Editing a minibinder against a DUF6980 domain-containing protein

The target is a DUF6980 domain-containing protein from the Bacteroidota/Chlorobiota group.

Target sequence: MDFDRFKKLHDKYSASDWNNLEMSDFSEYTEAMQENKEFHDWAVKSNLEAAGFDYSNYCCITMANHIFLSYDDNGEIDHGNHDVIMHKWEDGTYGIPVQDGGGSVVKIKFCPWCGSNLKTDE

Starting binder sequence: GLSEEEREELADEAVSFFSDIYRLYRKRFISRRKARRKMRLAVRRFAGDEDEEFVERAFELIDAALADDERFEAFLEFISDYLLSRQ

Every structure and binding outcome here is predicted by computation, and none is measured.

The first variant changes the binder's D to L at position 20. Following this edit, the target is predicted to be bound far more weakly than by the starting design, which remains the incumbent. D20, in the first helix, lies against target F26 and T30 and hydrogen-bonds to S27. The variant has no reliable placement on the target. Leucine is similar in size but cannot make that bond, so the polar group probably matters.

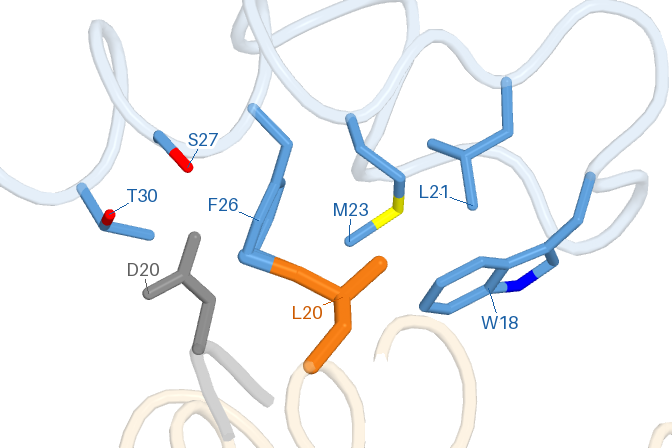
Binder D to L at position 20 near target F26, S27 and T30, with the old side chain gray, the new one orange and target residues blue. The close-ups each come from a single predicted structure, whose polar contacts are dashed; only those that persist from model to model count as bonds in the text.

With F to A at position 17, the binder likely ranks far below the incumbent. F17, also in the first helix, rests on a hydrophobic patch of target W18, L21, M23 and F26. With only a methyl group there, no trustworthy complex emerges, which suggests that this design depends on the ring to cover the patch.

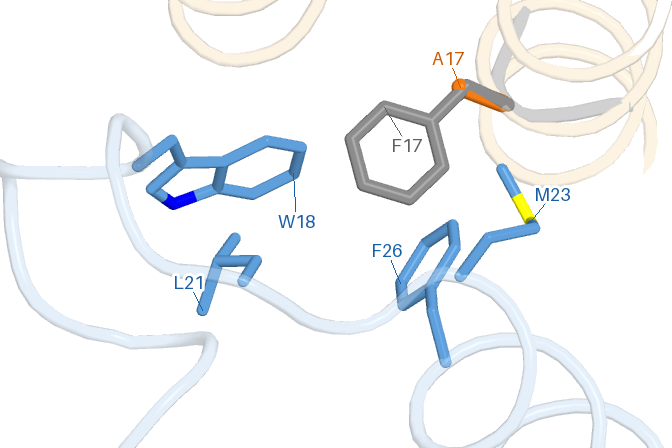
F to A at position 17, laid onto the earlier design's pose, with target W18, L21, M23 and F26.

The edit L to Y at position 41 is predicted to outperform the incumbent and is carried forward. L41, in the second helix, contacts target S16 and W18. Tyrosine lies against W18 and N19 and hydrogen-bonds to the W18 backbone. That added polar anchor plausibly outweighs the contacts lost between binder E13 and target M23 and between binder I21 and target W18.

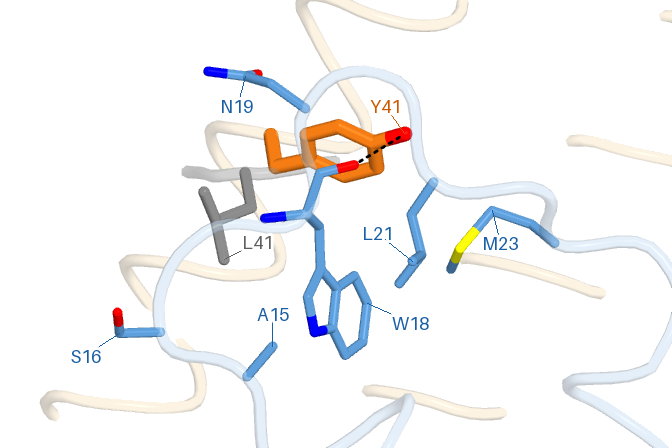
L to Y at position 41, with target S16, W18 and N19.

With R to K at position 23 and R to E at position 28 in place, the target is expected to be engaged far less well, and the incumbent stands. R23 contacts target Q34. R28, in the loop between the helices, lies along target H66, L69 and D83, hydrogen-bonding to the D83 backbone and, through its own backbone, to N65. The variant's position is uncertain. Glutamate beside the acidic D83 is a plausible cause, but the two edits cannot be separated.

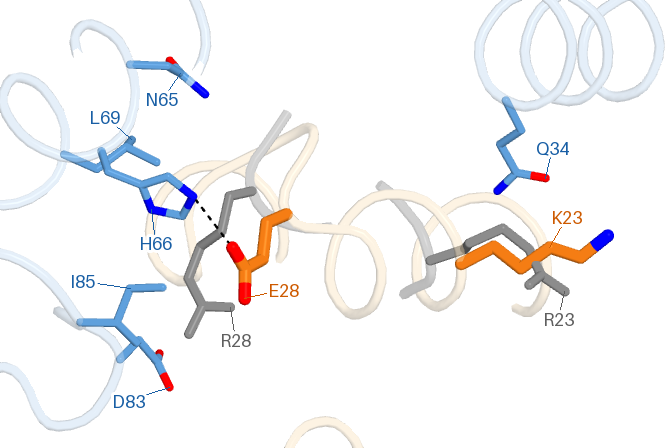
R to K at position 23 and R to E at position 28, with target Q34, N65, H66, L69 and D83.

The variant with L to V at position 24 and R to Q at position 33 is predicted to associate far less readily than the incumbent. L24 sits against target F26, T30 and M33, while R33 only grazes target D73. No dependable binding arrangement is found. The shorter valine may fail to reach its nonpolar partners, though losing a positive charge near D73 could also contribute.

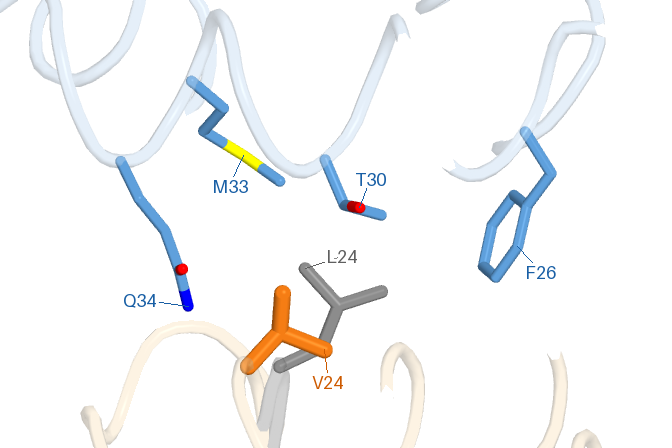
L to V at position 24, with target F26, T30, M33 and Q34.

Grafting K to E at position 27 onto the incumbent improves its predicted grip, and the variant takes over. K27 has no lasting contact with the target, and E27 merely brushes target Q34. Binder K38 meanwhile loses its hydrogen bond to the backbone of target Y13. These contacts do not explain the gain.

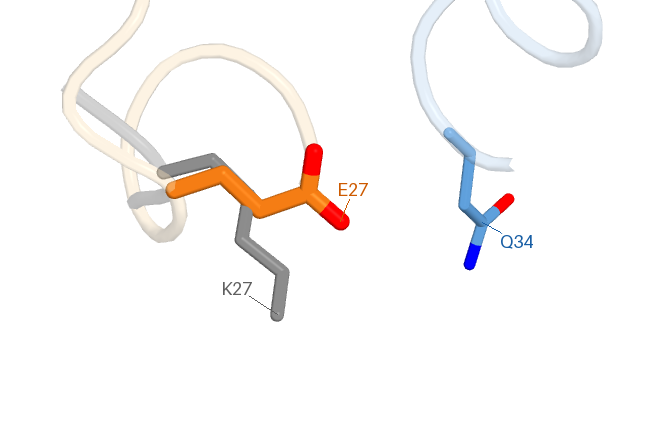
K to E at position 27, with target Q34.

Following K to M at position 38, the target is predicted to be bound about as well as by the incumbent, so the edit is not kept. K38, in the second helix, rests against target W18. Methionine contacts both W18 and F26, and binder F46 gains a contact with target M23. A flexible, uncharged side chain suits these aromatics chemically, but here it brings no net benefit.

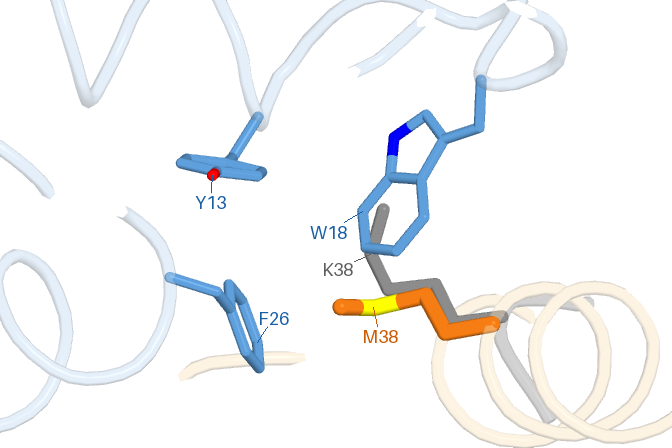
K to M at position 38, with target Y13, W18 and F26.

With Y to N at position 41, the binder likely ranks far below the incumbent. Y41 leans on target W18 and bonds to its backbone, whereas asparagine only skims S16 and W18. Binder F17 gains a contact with target L21, and binder K38 and R45 bond to the backbones of target Y13 and L21, respectively. In this setting, those gains apparently cannot replace the tyrosine.

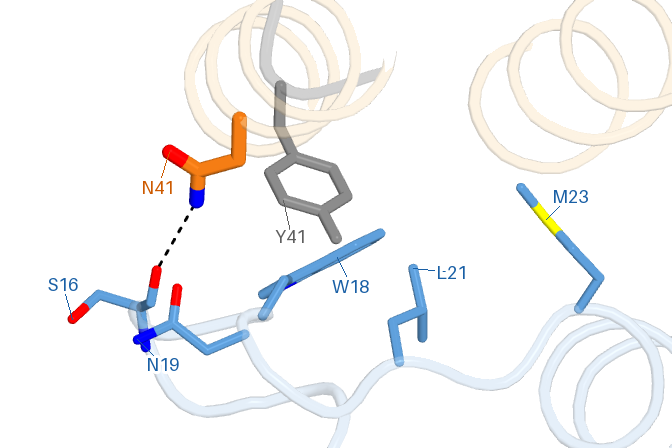
Y to N at position 41, with target S16, W18 and N19.

The edit Y to K at position 25 is computed to outperform the incumbent and replaces it. Y25, in the first helix, lies against target D83, and lysine turns that contact into a salt bridge. Binder Y41 also picks up target D17. A positive charge probably complements the exposed carboxylate of D83 better than an aromatic ring does.

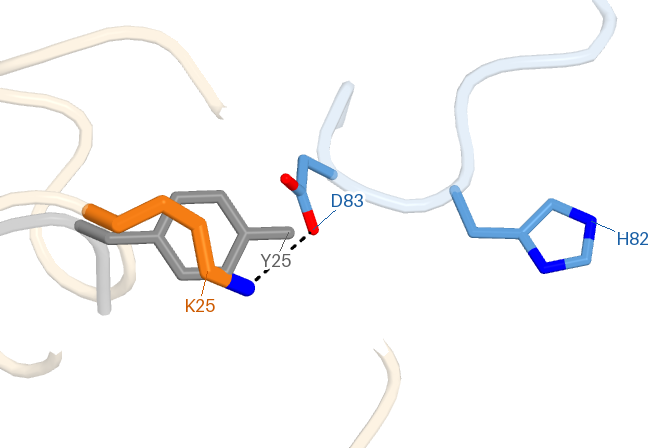
Y to K at position 25, with target H82 and D83.

With Y to N at position 41 in place, now alongside K25, the target is predicted to be engaged less well than by the incumbent. Tyrosine here spans target D17, W18 and N19, while asparagine just reaches S16. Binder I21 regains target W18, but binder D20 loses a hydrogen bond to target T30. Reduced coverage of the target's loop is the likely cost, and Y41 stays.

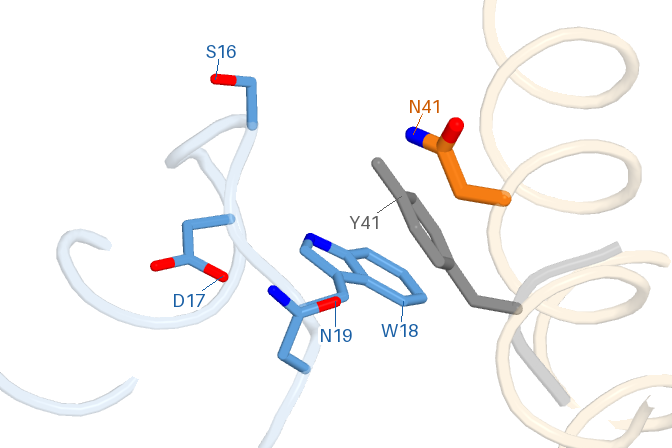
Y to N at position 41, with target S16, D17, W18 and N19.

The variant with F to A at position 17, made on this newer incumbent, is expected to associate far less readily. F17 contacts target W18, M23 and F26, and without the ring the complex again cannot be modelled with confidence. The edits gathered so far seem unable to make up for it.

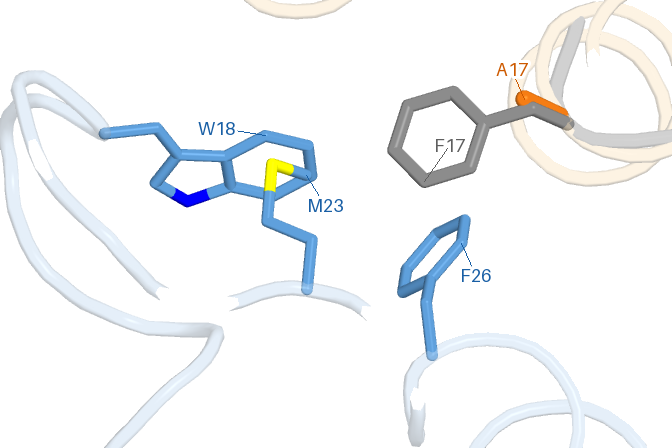
F to A at position 17, laid onto the earlier design's pose, with target W18, M23 and F26.

Grafting K to M at position 38 and Y to N at position 41 together onto the incumbent improves its predicted grip, and both are carried forward. M38 gives up the lysine's bond to the target Y13 backbone but contacts F26 as well as W18. N41 keeps the tyrosine's contacts with target D17 and W18, though not N19. Elsewhere, binder K25 settles against target D83, binder F29 trades target A43 for Q34 and H40, and binder D20 and R23 lose hydrogen bonds to target T30.

Methionine alone was neutral in an earlier design, and asparagine alone is unfavorable in this one, so the benefit appears to belong to the pair. Perhaps the smaller residue at 41 lets methionine seat better against W18.

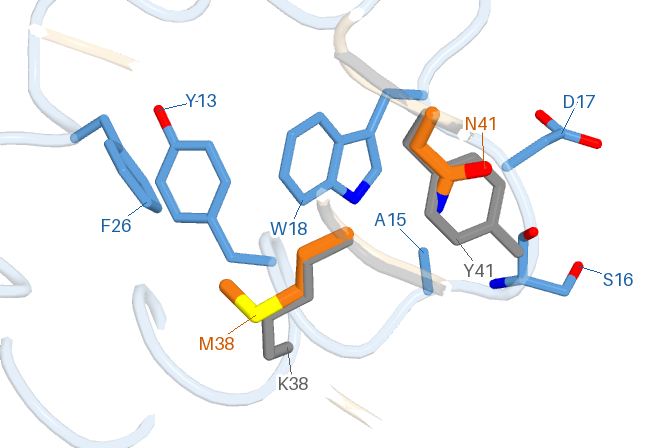
K to M at position 38 and Y to N at position 41, with the old binder laid onto the new pose and target Y13, D17, W18 and F26.

Following F to W at position 17, the target is predicted to be bound far more weakly, and the incumbent stands. Tryptophan keeps target W18 and M23 but exchanges F26 for L21. Binder R23 and R45 gain hydrogen bonds, yet the second helix loses the contacts of N41 with target D17, R45 with target W18 and K34 with target S14. The larger ring may be displacing that helix.

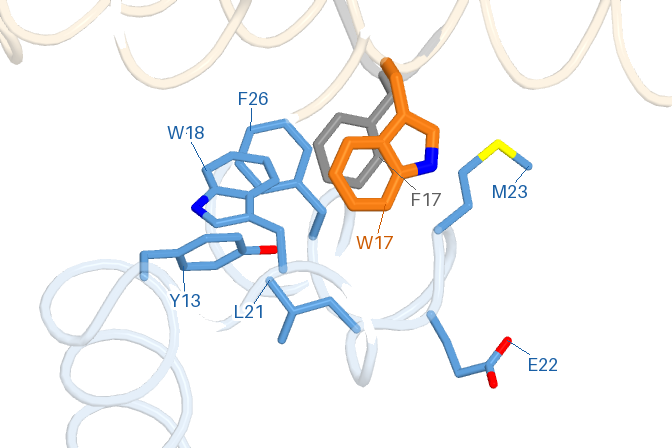
F to W at position 17, with target W18, L21, M23 and F26.

With F to Y at position 17 and R to I at position 37, the binder likely ranks far below the incumbent. Tyrosine contacts the same target W18, M23 and F26 as phenylalanine, while isoleucine loses arginine's faint contact with target S14. Binder F29 shifts from target Q34 and H40 to A43 and V44, and binder R32 loses its bond to target N81. A hydroxyl may fit poorly in the hydrophobic patch, but neither edit is isolated.

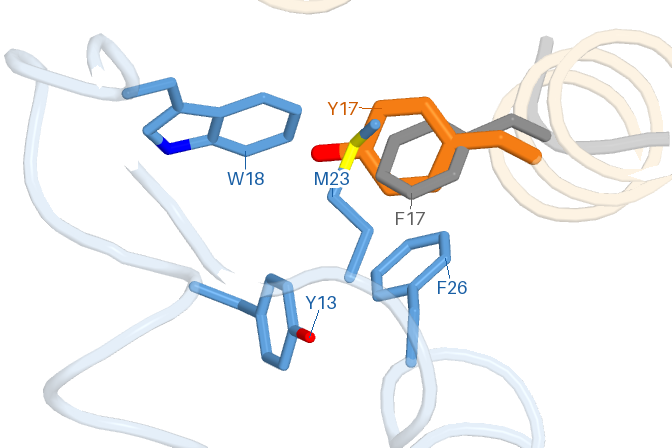
F to Y at position 17, with target Y13, W18, M23 and F26.

The pair I to V at position 21 and R to A at position 36 is predicted to underperform the incumbent. Valine still contacts target F26, as isoleucine does, and neither residue at 36 holds a steady contact. Binder R23 and F29 lose target Q34, and binder K34 loses its bond to target S14. Thinner packing or the loss of a positive charge could be responsible, but the local contacts do not settle it.

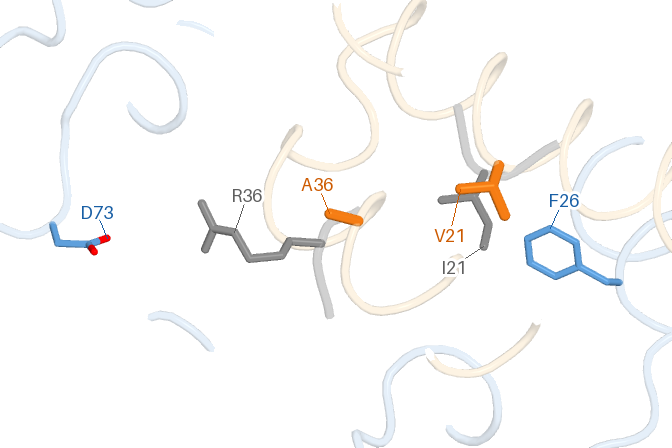
I to V at position 21 and R to A at position 36, with target F26 and D73.

With F to A at position 17 in place, now alongside M38 and N41, the target is predicted to be engaged better, and this variant becomes the incumbent. Alanine only grazes target M23 and F26, where phenylalanine contacted both along with W18. Binder N41 loses target D17, but binder I21 reaches target W18, D20 bonds to target S27, and S31 meets target F68.

The same edit was strongly unfavorable before the pair at 38 and 41 arrived. M38 shares W18 and F26 with the ring at 17, so it may take over the ring's role, leaving alanine to make room for a closer fit.

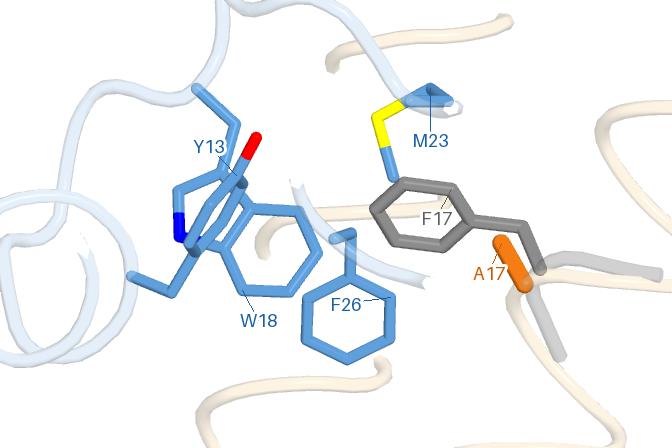
F to A at position 17, with target Y13, W18, M23 and F26.

This last variant is the best overall and is predicted to bind far better than the start, with a confidently modelled interface. It carries A17, K25, E27, M38 and N41.

Final binder sequence: GLSEEEREELADEAVSAFSDIYRLKRERFISRRKARRMMRNAVRRFAGDEDEEFVERAFELIDAALADDERFEAFLEFISDYLLSRQ

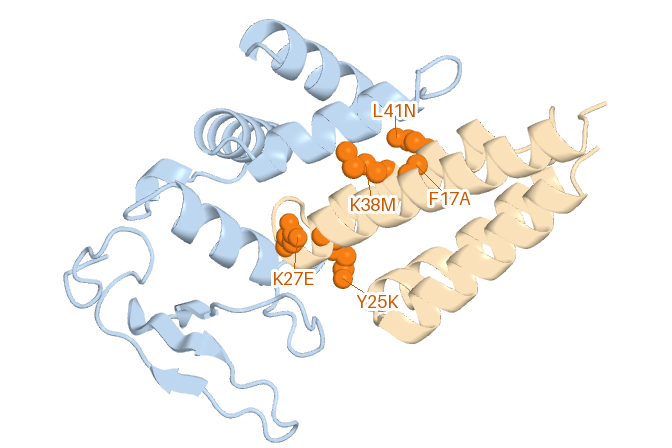
The whole final complex, with the target pale blue, the binder pale orange and side chains that differ from the start as orange spheres.

The predictions favor hydrophobic cover for the target's W18, M23 and F26, supplied in the final design by binder I21, M38, A42 and F46, with N41 and R45 bonding to the nearby target backbone. Positions 17, 38 and 41 are best chosen together. With K38, the predictions favor phenylalanine at 17 and tyrosine at 41, while with M38 and N41 they favor alanine at 17. They disfavor tryptophan at 17, and tyrosine there fares poorly in its one paired test.

Along the neighboring target helix, the predictions favor a hydrogen-bonding aspartate at binder position 20 over leucine, and the modelled interface places nonpolar L24 and F29 against target M33. At the target's acidic loop they favor positive charge: binder K25 and R26 pair with D83, R32 with D78 and R36 with D73, while R28 anchors to the D83 backbone. Of these, only K25 is tested alone. Paired edits also suggest avoiding an acid at 28 and shorter side chains at 21 and 24.